The target is a DUF3806 domain-containing protein from Sporichthya. Its binding site is formed mainly by helices, which present a stretch of nonpolar side chains bordered by charged residues, with loops and short pieces of strand at the margins.

The target sequence is: MRAFTRGLFRQAPSEADTADAMRALAEVFMRGAEGFAWDGADVARLDEVCDQYLIPGQRTMSTRQALSARMGAYVGELLVRNAGGRWVYDEACRSAAVELPSGHRVFPAERVAQRIAVGHHYSVAEFYRATLAGDLLSYPHRQAG

The starting design, a minibinder of 63 residues, is: VPFFLSLARLLNAGSLSDDEVPRIFYEELRRIFEEIRRRYGDKNPDGFDPFLKIFNFDPDDLQ

Co-folded model of the target and the binder:
Amino acid sequence: MRAFTRGLFRQAPSEADTADAMRALAEVFMRGAEGFAWDGADVARLDEVCDQYLIPGQRTMSTRQALSARMGAYVGELLVRNAGGRWVYDEACRSAAVELPSGHRVFPAERVAQRIAVGHHYSVAEFYRATLAGDLLSYPHRQAG
Amino acid sequence: VPFFLSLARLLNAGSLSDDEVPRIFYEELRRIFEEIRRRYGDKNPDGFDPFLKIFNFDPDDLQ
């Protein structure tokens, strides 16, 4: 294997930049979404919003990612504020995660993307409530390294 | 619910293609990046490329 070194491989987002970016995107969600607050009282409405995305038809991964990012940031910010979480950049998954006080990491944007792509089995409201309660959710992977 | 559905609504109405949504999202990410830099008043040492990684966004997906 040749050692091609580009500047991009030496630079990961800082934790501060990750938190700033995700909070900003969560604020974009709230500006575009009437009736959502930071207390988590409205999480049940998130699944209803996702139902409007589940119109029959194939969506690319990039499109699902773009659709899920705002809501995922909002859900993650709720976990930061209400569950004691913090935003981190997860290098293994190459994406932003919320690390809970237990040390467990969750991926709200991925959960929203799954809700949009698959449907009811990936309820966003259930994800949020279970995470607050400290229940471990089945995620595609566990920490190996 | 009259809110953030603009992209989804336009896509479902046929006013946007799947190829256009990543480009719109890229432009939104650039605006957010510049707002963060402006809000905090100093230069972010990590730049726009690491910012894109936060969202697992690959600019090559615009091709």

All structures and changes in binding described here come from computation, and none has been measured. Each trial mutates the current lead, the best binder up to that point, and is judged against it.

In the starting model, the binder's first helix rests against target Phe29, Tyr53 and Leu67. Its second helix runs past target Thr63, Ala66 and Val28, with salt bridges to Arg59, Arg70 and Glu27. Its third sets Ile54 and Phe55 against target Ala21 and Met22.

The first trial, Lys53→Asn, is a predicted setback. In the binder's third helix, Lys53 lies against target Pro13 and Tyr89, whereas the variant cannot be placed on the target with confidence. The carbon chain of lysine can serve as a nonpolar surface against rings like these, and asparagine may be too short and polar to take over.

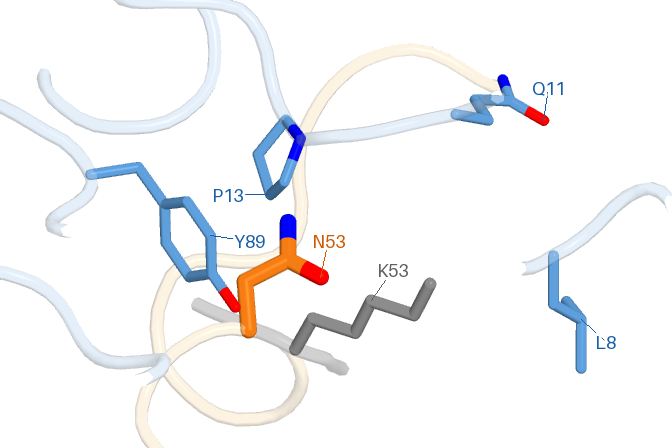
Lys53→Asn overlaid on the earlier pose near target Pro13 and Tyr89, with the old side chain in gray, the new one in orange and target residues in blue. These views use one predicted model apiece and draw its polar contacts as dashes; a bond that most other predictions lack is treated as absent in the text.

For Phe25→Trp, the predicted binding outlook is negative. Binder Phe25, in the second helix, covers target Ala66 and Ala69, and with tryptophan no reliable pose emerges. Alanines leave a shallow surface close to the helix backbone, where the larger double ring plausibly cannot fit without pushing the chains apart.

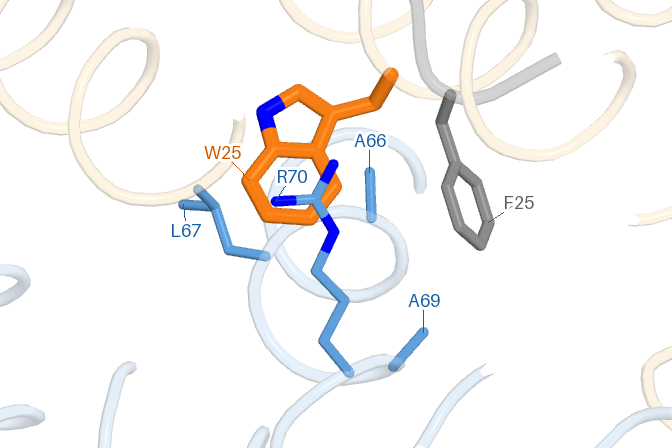
Phe25→Trp superimposed on the earlier pose, with target Ala66, Leu67, Ala69 and Arg70.

After Asp18→Ser, the binder is expected to hold the target more loosely than the current lead does. Asp18, also in the binder's second helix, forms a salt bridge with target Arg59 and touches Thr60. The variant's placement is uncertain, but serine has no charge to offer the arginine, which is a likely cause.

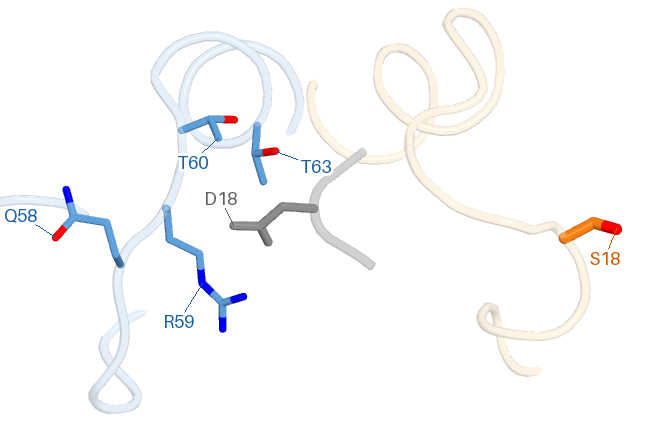
Asp18→Ser overlaid on the earlier pose beside target Arg59, Thr60 and Thr63.

Val21→Ile amounts to a setback in the predictions. Binder Val21 meets target Thr63 from the second helix, and the isoleucine variant finds no dependable binding position. Both residues are nonpolar and branch close to the backbone, so the result suggests that there is little room for an extra carbon.

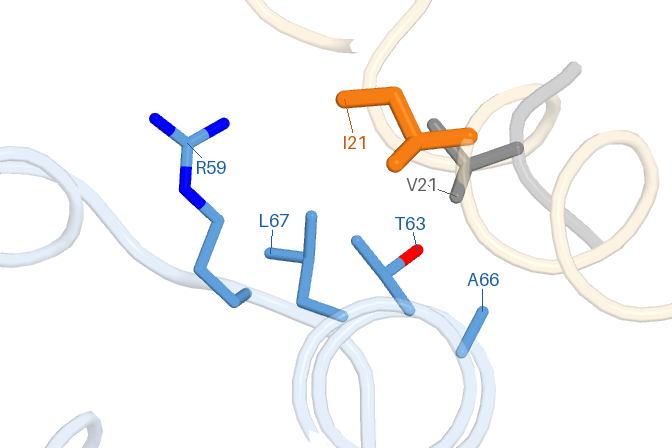
Val21→Ile on the earlier pose, with target Thr63, Ala66 and Leu67.

The computed outlook for Asp49→Phe is positive. Neither residue makes a lasting target contact from this position in the binder's third helix. Elsewhere, binder Asp18 gains a hydrogen bond to target Thr63 and binder Ile32 reaches target Leu25, while binder Ile36 leaves target Ala24. Binder Asp46 also ceases to sit near the like charge of target Asp17. Relief of that repulsion may contribute, although any such effect is indirect. Phe49 is carried forward.

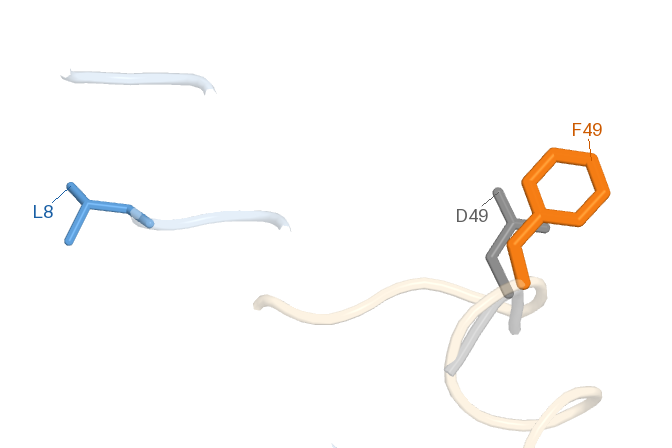
Asp49→Phe, shown with target Leu8.

With Ala8→Leu, the modelled binder grips the target far more tightly than the current lead does. In the binder's first helix, Ala8 touches only target Tyr53, whereas leucine reaches Leu54 and Leu67 as well. It appears to fill a hydrophobic space that a methyl group leaves open. Binder Phe3 also comes to rest on target Gly32, and binder Val21 on target Leu67. Binder Asp18 now bonds to target Thr63 through a backbone hydrogen bond, while binder Asn56 loses its bond to target Gln65. The current lead becomes Asp49→Phe/Ala8→Leu.

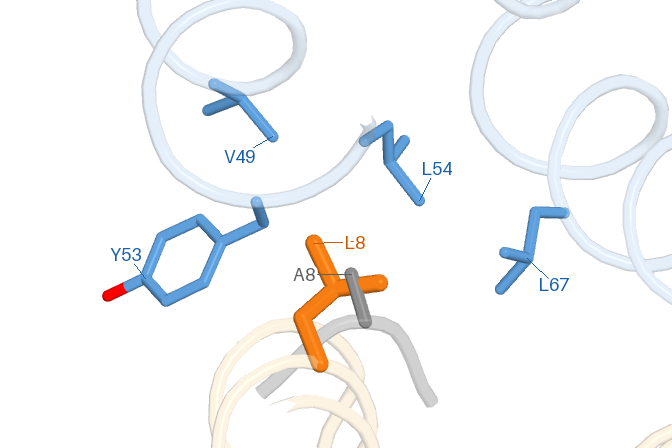
Ala8→Leu among target Val49, Tyr53, Leu54 and Leu67.

Arg39→Lys registers as a neutral change in predicted binding. Although Arg39, in the binder's second helix, pairs with target Glu27 in the starting model, it has no persistent partner in the current lead. Lysine has none either, so one free positive charge replaces another, and Arg39 stays.

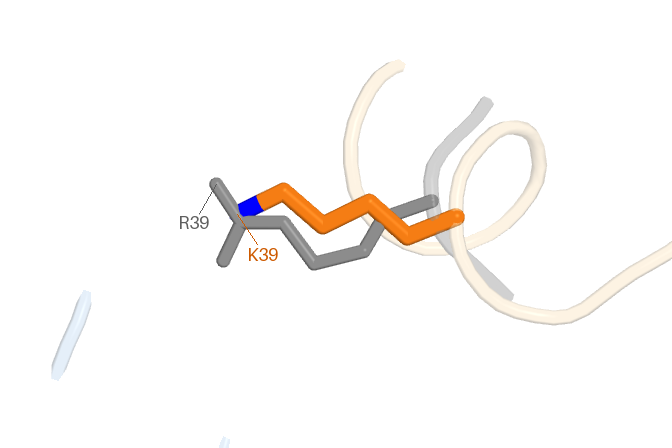
Arg39→Lys, with no target residue near enough to be drawn.

The prediction for Ile54→Met is strongly negative. From the binder's third helix, Ile54 nestles among target Pro13, Thr18, Ala21 and Met22, and its backbone forms a hydrogen bond with that of Ala96. Methionine keeps the contacts with target Pro13, Thr18 and Ala21 and adds Tyr89, but loses Met22 and the backbone bond. Nonpolar character alone is apparently insufficient, and the compact, branched isoleucine probably matches this hollow better than a long, flexible chain.

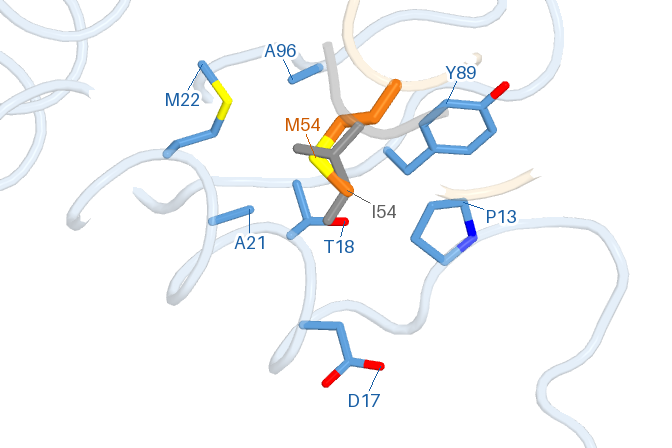
Ile54→Met amid target Pro13, Thr18, Ala21, Met22, Tyr89 and Ala96.

After Glu28→Lys, the binder is predicted to hold on far more weakly. Glu28, in the binder's second helix, leans on target Val28 and forms a salt bridge with Arg70. The lysine variant has no trustworthy pose, as might be expected if an attraction to the arginine has become a repulsion.

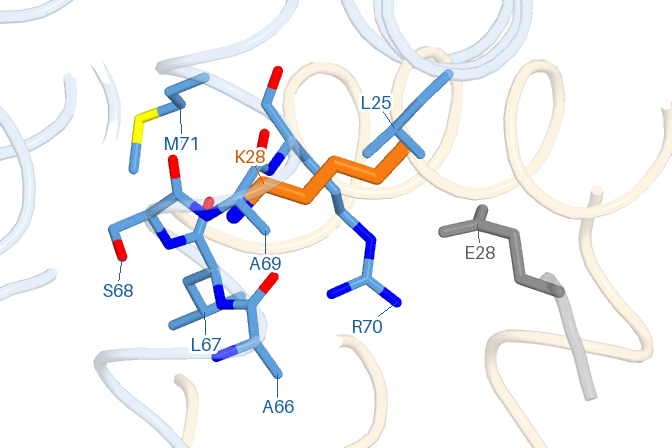
Glu28→Lys overlaid on the earlier pose near target Leu25, Leu67, Arg70 and Met71.

Lys43→His is computed to be a neutral change. The position lies in the loop after the binder's second helix, and neither side chain engages the target consistently. The interface seems indifferent to the exchange, and the current lead keeps Lys43.

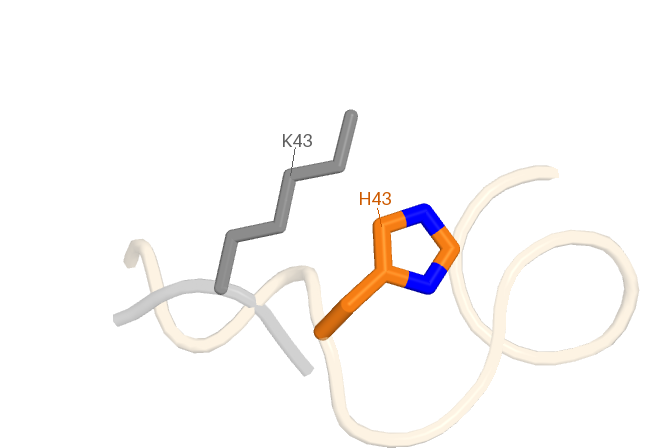
Lys43→His, with the earlier binder laid onto the new pose and no target residue within drawing range.

For Ile54→Glu, the modelled outlook is very poor. The fit of binder Ile54 against target Pro13, Thr18, Ala21 and Met22 gives way to a complex that cannot be modelled with confidence. Glutamate lacks the shape of isoleucine, as methionine does, and would also have to bury a charge in largely nonpolar surroundings.

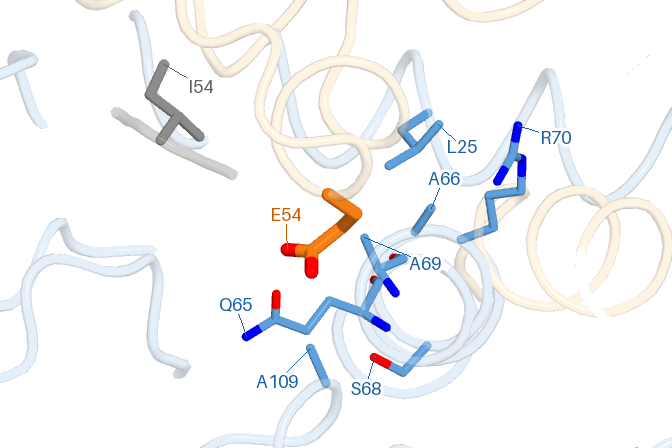
Ile54→Glu superimposed on the earlier pose, with target Leu25, Gln65, Ala66 and Ala69 among the residues drawn.

Asn56→Ser leaves the binder with a much looser predicted hold than the current lead has. In the loop after the binder's third helix, Asn56 only grazes target Arg94 and Ser95, and serine only brushes Gln65. The whole pose shifts, however, and binder Phe3, Phe4 and Leu5 lose their contacts with target Gly32, including the backbone hydrogen bond from Leu5. That loss may account for the decline, but the faint local contacts do not explain why the binder moves.

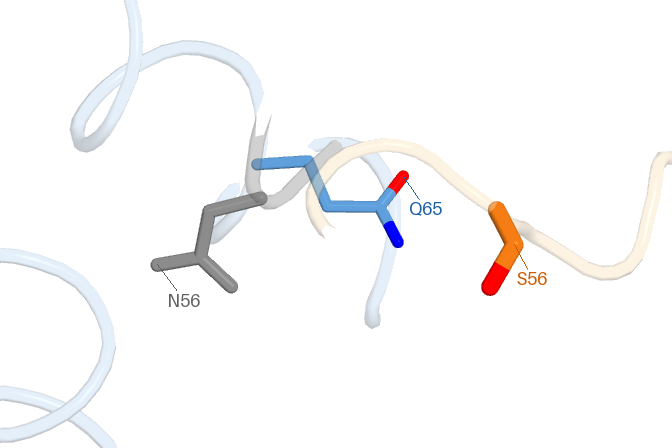
Asn56→Ser near target Gln65, with the earlier binder laid onto the new pose.

Phe49→Leu comes out neutral in the predictions. Like phenylalanine, leucine at this binder position has no stable contact with the target. The backbone hydrogen bond between binder Ile54 and target Ala96 disappears at no evident cost. The earlier gain may therefore reflect removal of the aspartate, or nonpolar character in general, more than the aromatic ring. Phe49 is retained.

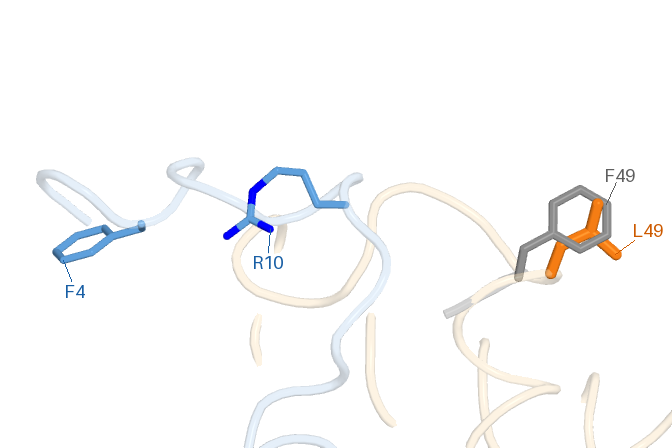
Phe49→Leu, shown with target Phe4 and Arg10.

The expected effect of Asn56→Gln on binding is neutral. Where the binder's asparagine hardly meets the target, the longer glutamine forms a hydrogen bond to the backbone of target Arg94 and lies against Ser95. Binder Asp18 gains a hydrogen bond to target Thr63, but binder Ile36 loses target Ala21 and binder Ile54 loses its bond to target Ala96. These changes may offset one another, and Asn56 remains.

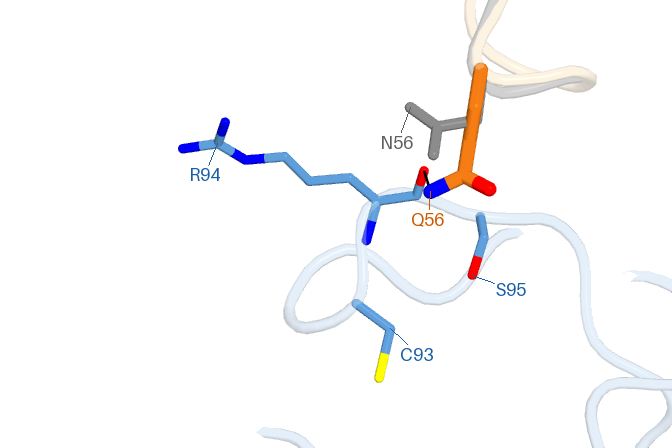
Asn56→Gln beside target Cys93, Arg94 and Ser95.

After Val21→Gln, the computed grip on the target is far weaker. In the current lead, binder Val21 fits against both target Thr63 and Leu67, and the glutamine variant has no well-defined pose. Together with the isoleucine result, this points to a tight space, in which a longer and polar side chain is especially hard to accommodate.

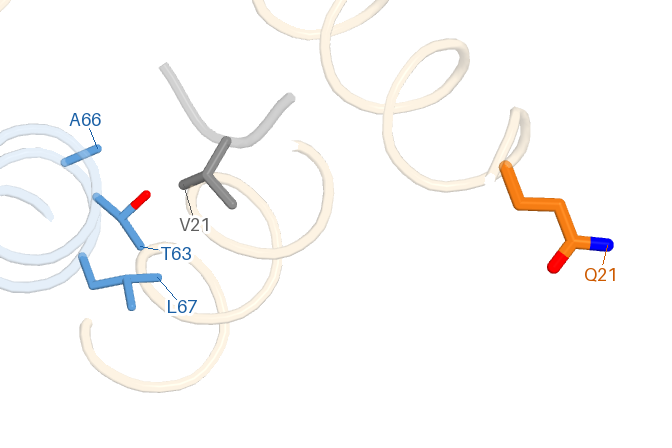
Val21→Gln overlaid on the earlier pose, with target Thr63, Ala66 and Leu67.

Asp46→Ile is a predicted improvement. Asp46, in the loop before the binder's third helix, has no regular target contact in the current lead, whereas isoleucine settles against target Pro13 and Asp17. The rest of the loop engages too: binder Asn44 and Pro45 make backbone hydrogen bonds with target Arg10, and Pro45 touches target Phe9. The bond from binder Ile54 to target Ala96 is lost. Replacing a negative charge near target Asp17 with a nonpolar group plausibly lets the loop close onto the surface. Ile46 joins Phe49 and Leu8 in the current lead.

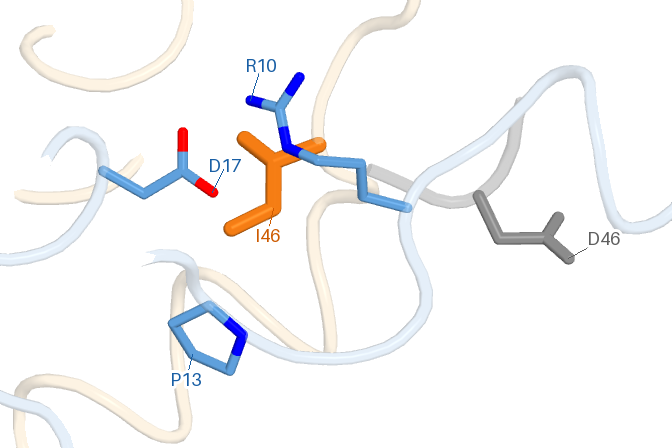
Asp46→Ile with target Arg10, Pro13 and Asp17, the earlier binder laid onto the new pose.

For Lys53→Arg, the predicted outlook is sharply negative. Binder Lys53 now rests on target Tyr89, and the arginine variant cannot be positioned reliably. Positive charge alone therefore seems inadequate. Since asparagine is also disfavored, the slender chain of lysine may be what suits this spot, though the contacts do not settle the matter.

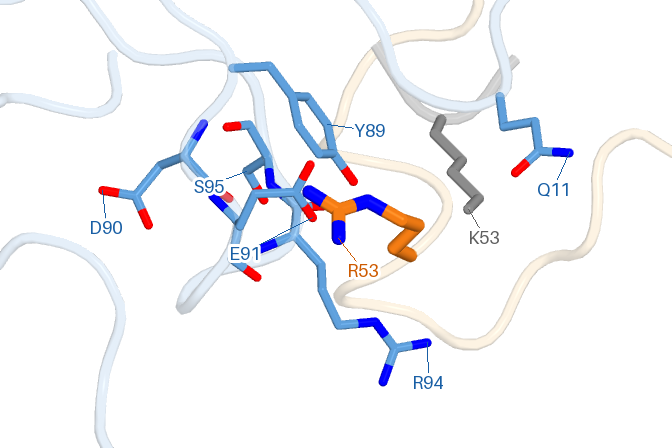
Lys53→Arg on the earlier pose near target Gln11, Tyr89, Glu91 and Arg94.

With Phe25→Gln, the binder is expected to hold the target about as tightly as the current lead does. Binder Phe25 spans target Leu25, Ala66, Ala69 and Arg70. Glutamine keeps Ala66 and Arg70 and adds a hydrogen bond to the arginine. Binder Leu29 takes up contact with target Leu25, while binder Pro50 leaves target Ala12. The new interactions may compensate for the missing ring, which suggests that tryptophan's difficulty is its bulk. Phe25 is kept.

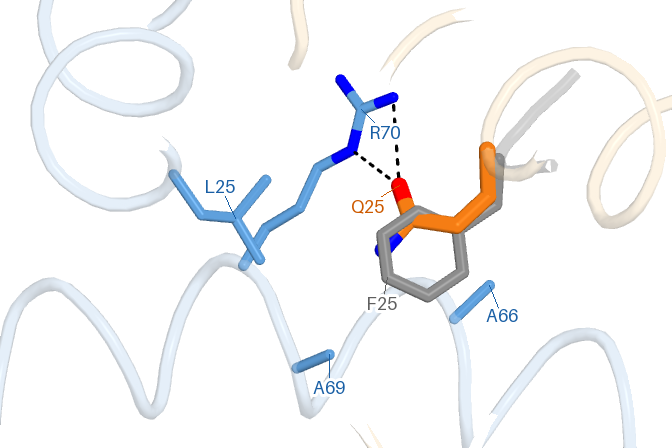
Phe25→Gln against target Leu25, Ala66, Ala69 and Arg70.

Glu28→Arg is a major setback in the modelled binding. Binder Glu28 still touches target Val28 and pairs with Arg70, while the variant yields no credible pose. Lysine and arginine thus behave alike, supporting the inference that a positive charge is poorly tolerated opposite target Arg70.

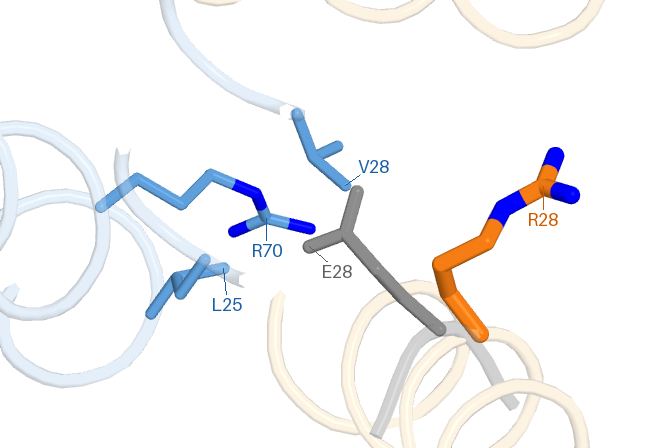
Glu28→Arg overlaid on the earlier pose, with target Leu25, Val28 and Arg70.

The best design overall is Ala8→Leu/Asp46→Ile/Asp49→Phe. It is predicted to bind far better than the starting design, and its interface is modelled with confidence.

Its sequence is: VPFFLSLLRLLNAGSLSDDEVPRIFYEELRRIFEEIRRRYGDKNPIGFFPFLKIFNFDPDDLQ

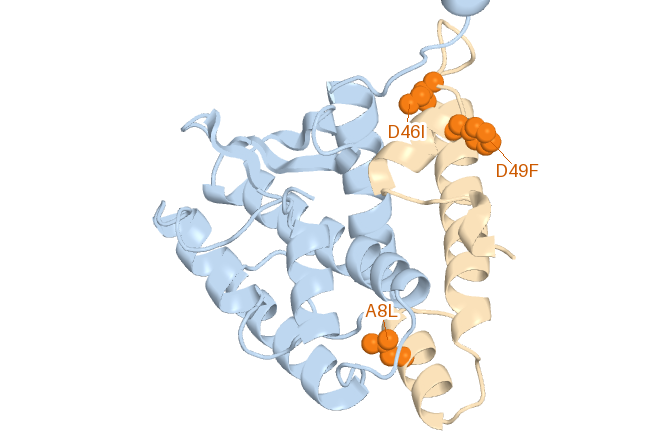
The final complex, with the target in pale blue, the binder in pale orange and the side chains that differ from the start as orange spheres.

Taken together, the predictions favor a binder with closely fitted nonpolar side chains. They favor leucine at binder position 8, filling the space by target Tyr53, Leu54 and Leu67; the small valine at 21, against target Thr63 and Leu67; and branched isoleucine at 54, against target Pro13, Thr18, Ala21 and Met22. Binder Phe4 and Phe55 add broad contacts in the model, although neither is tested by mutation. The predictions also favor acidic side chains at binder positions 18 and 28, opposite target Arg59 and Arg70, and lysine at 53, against target Tyr89. Nonpolar residues are preferred to aspartate at binder position 46, near target Pro13 and Asp17, and at 49, where the benefit seems indirect.

There is some latitude in the computed results: binder position 25 accepts phenylalanine or glutamine, position 56 accepts asparagine or glutamine, and the exchanges tried at 39 and 43 matter little. The changes to avoid in the binder, on these predictions, are extra bulk at 21, tryptophan at 25, a positive charge at 28, serine at 18 or 56, asparagine or arginine at 53, and methionine or glutamate at 54.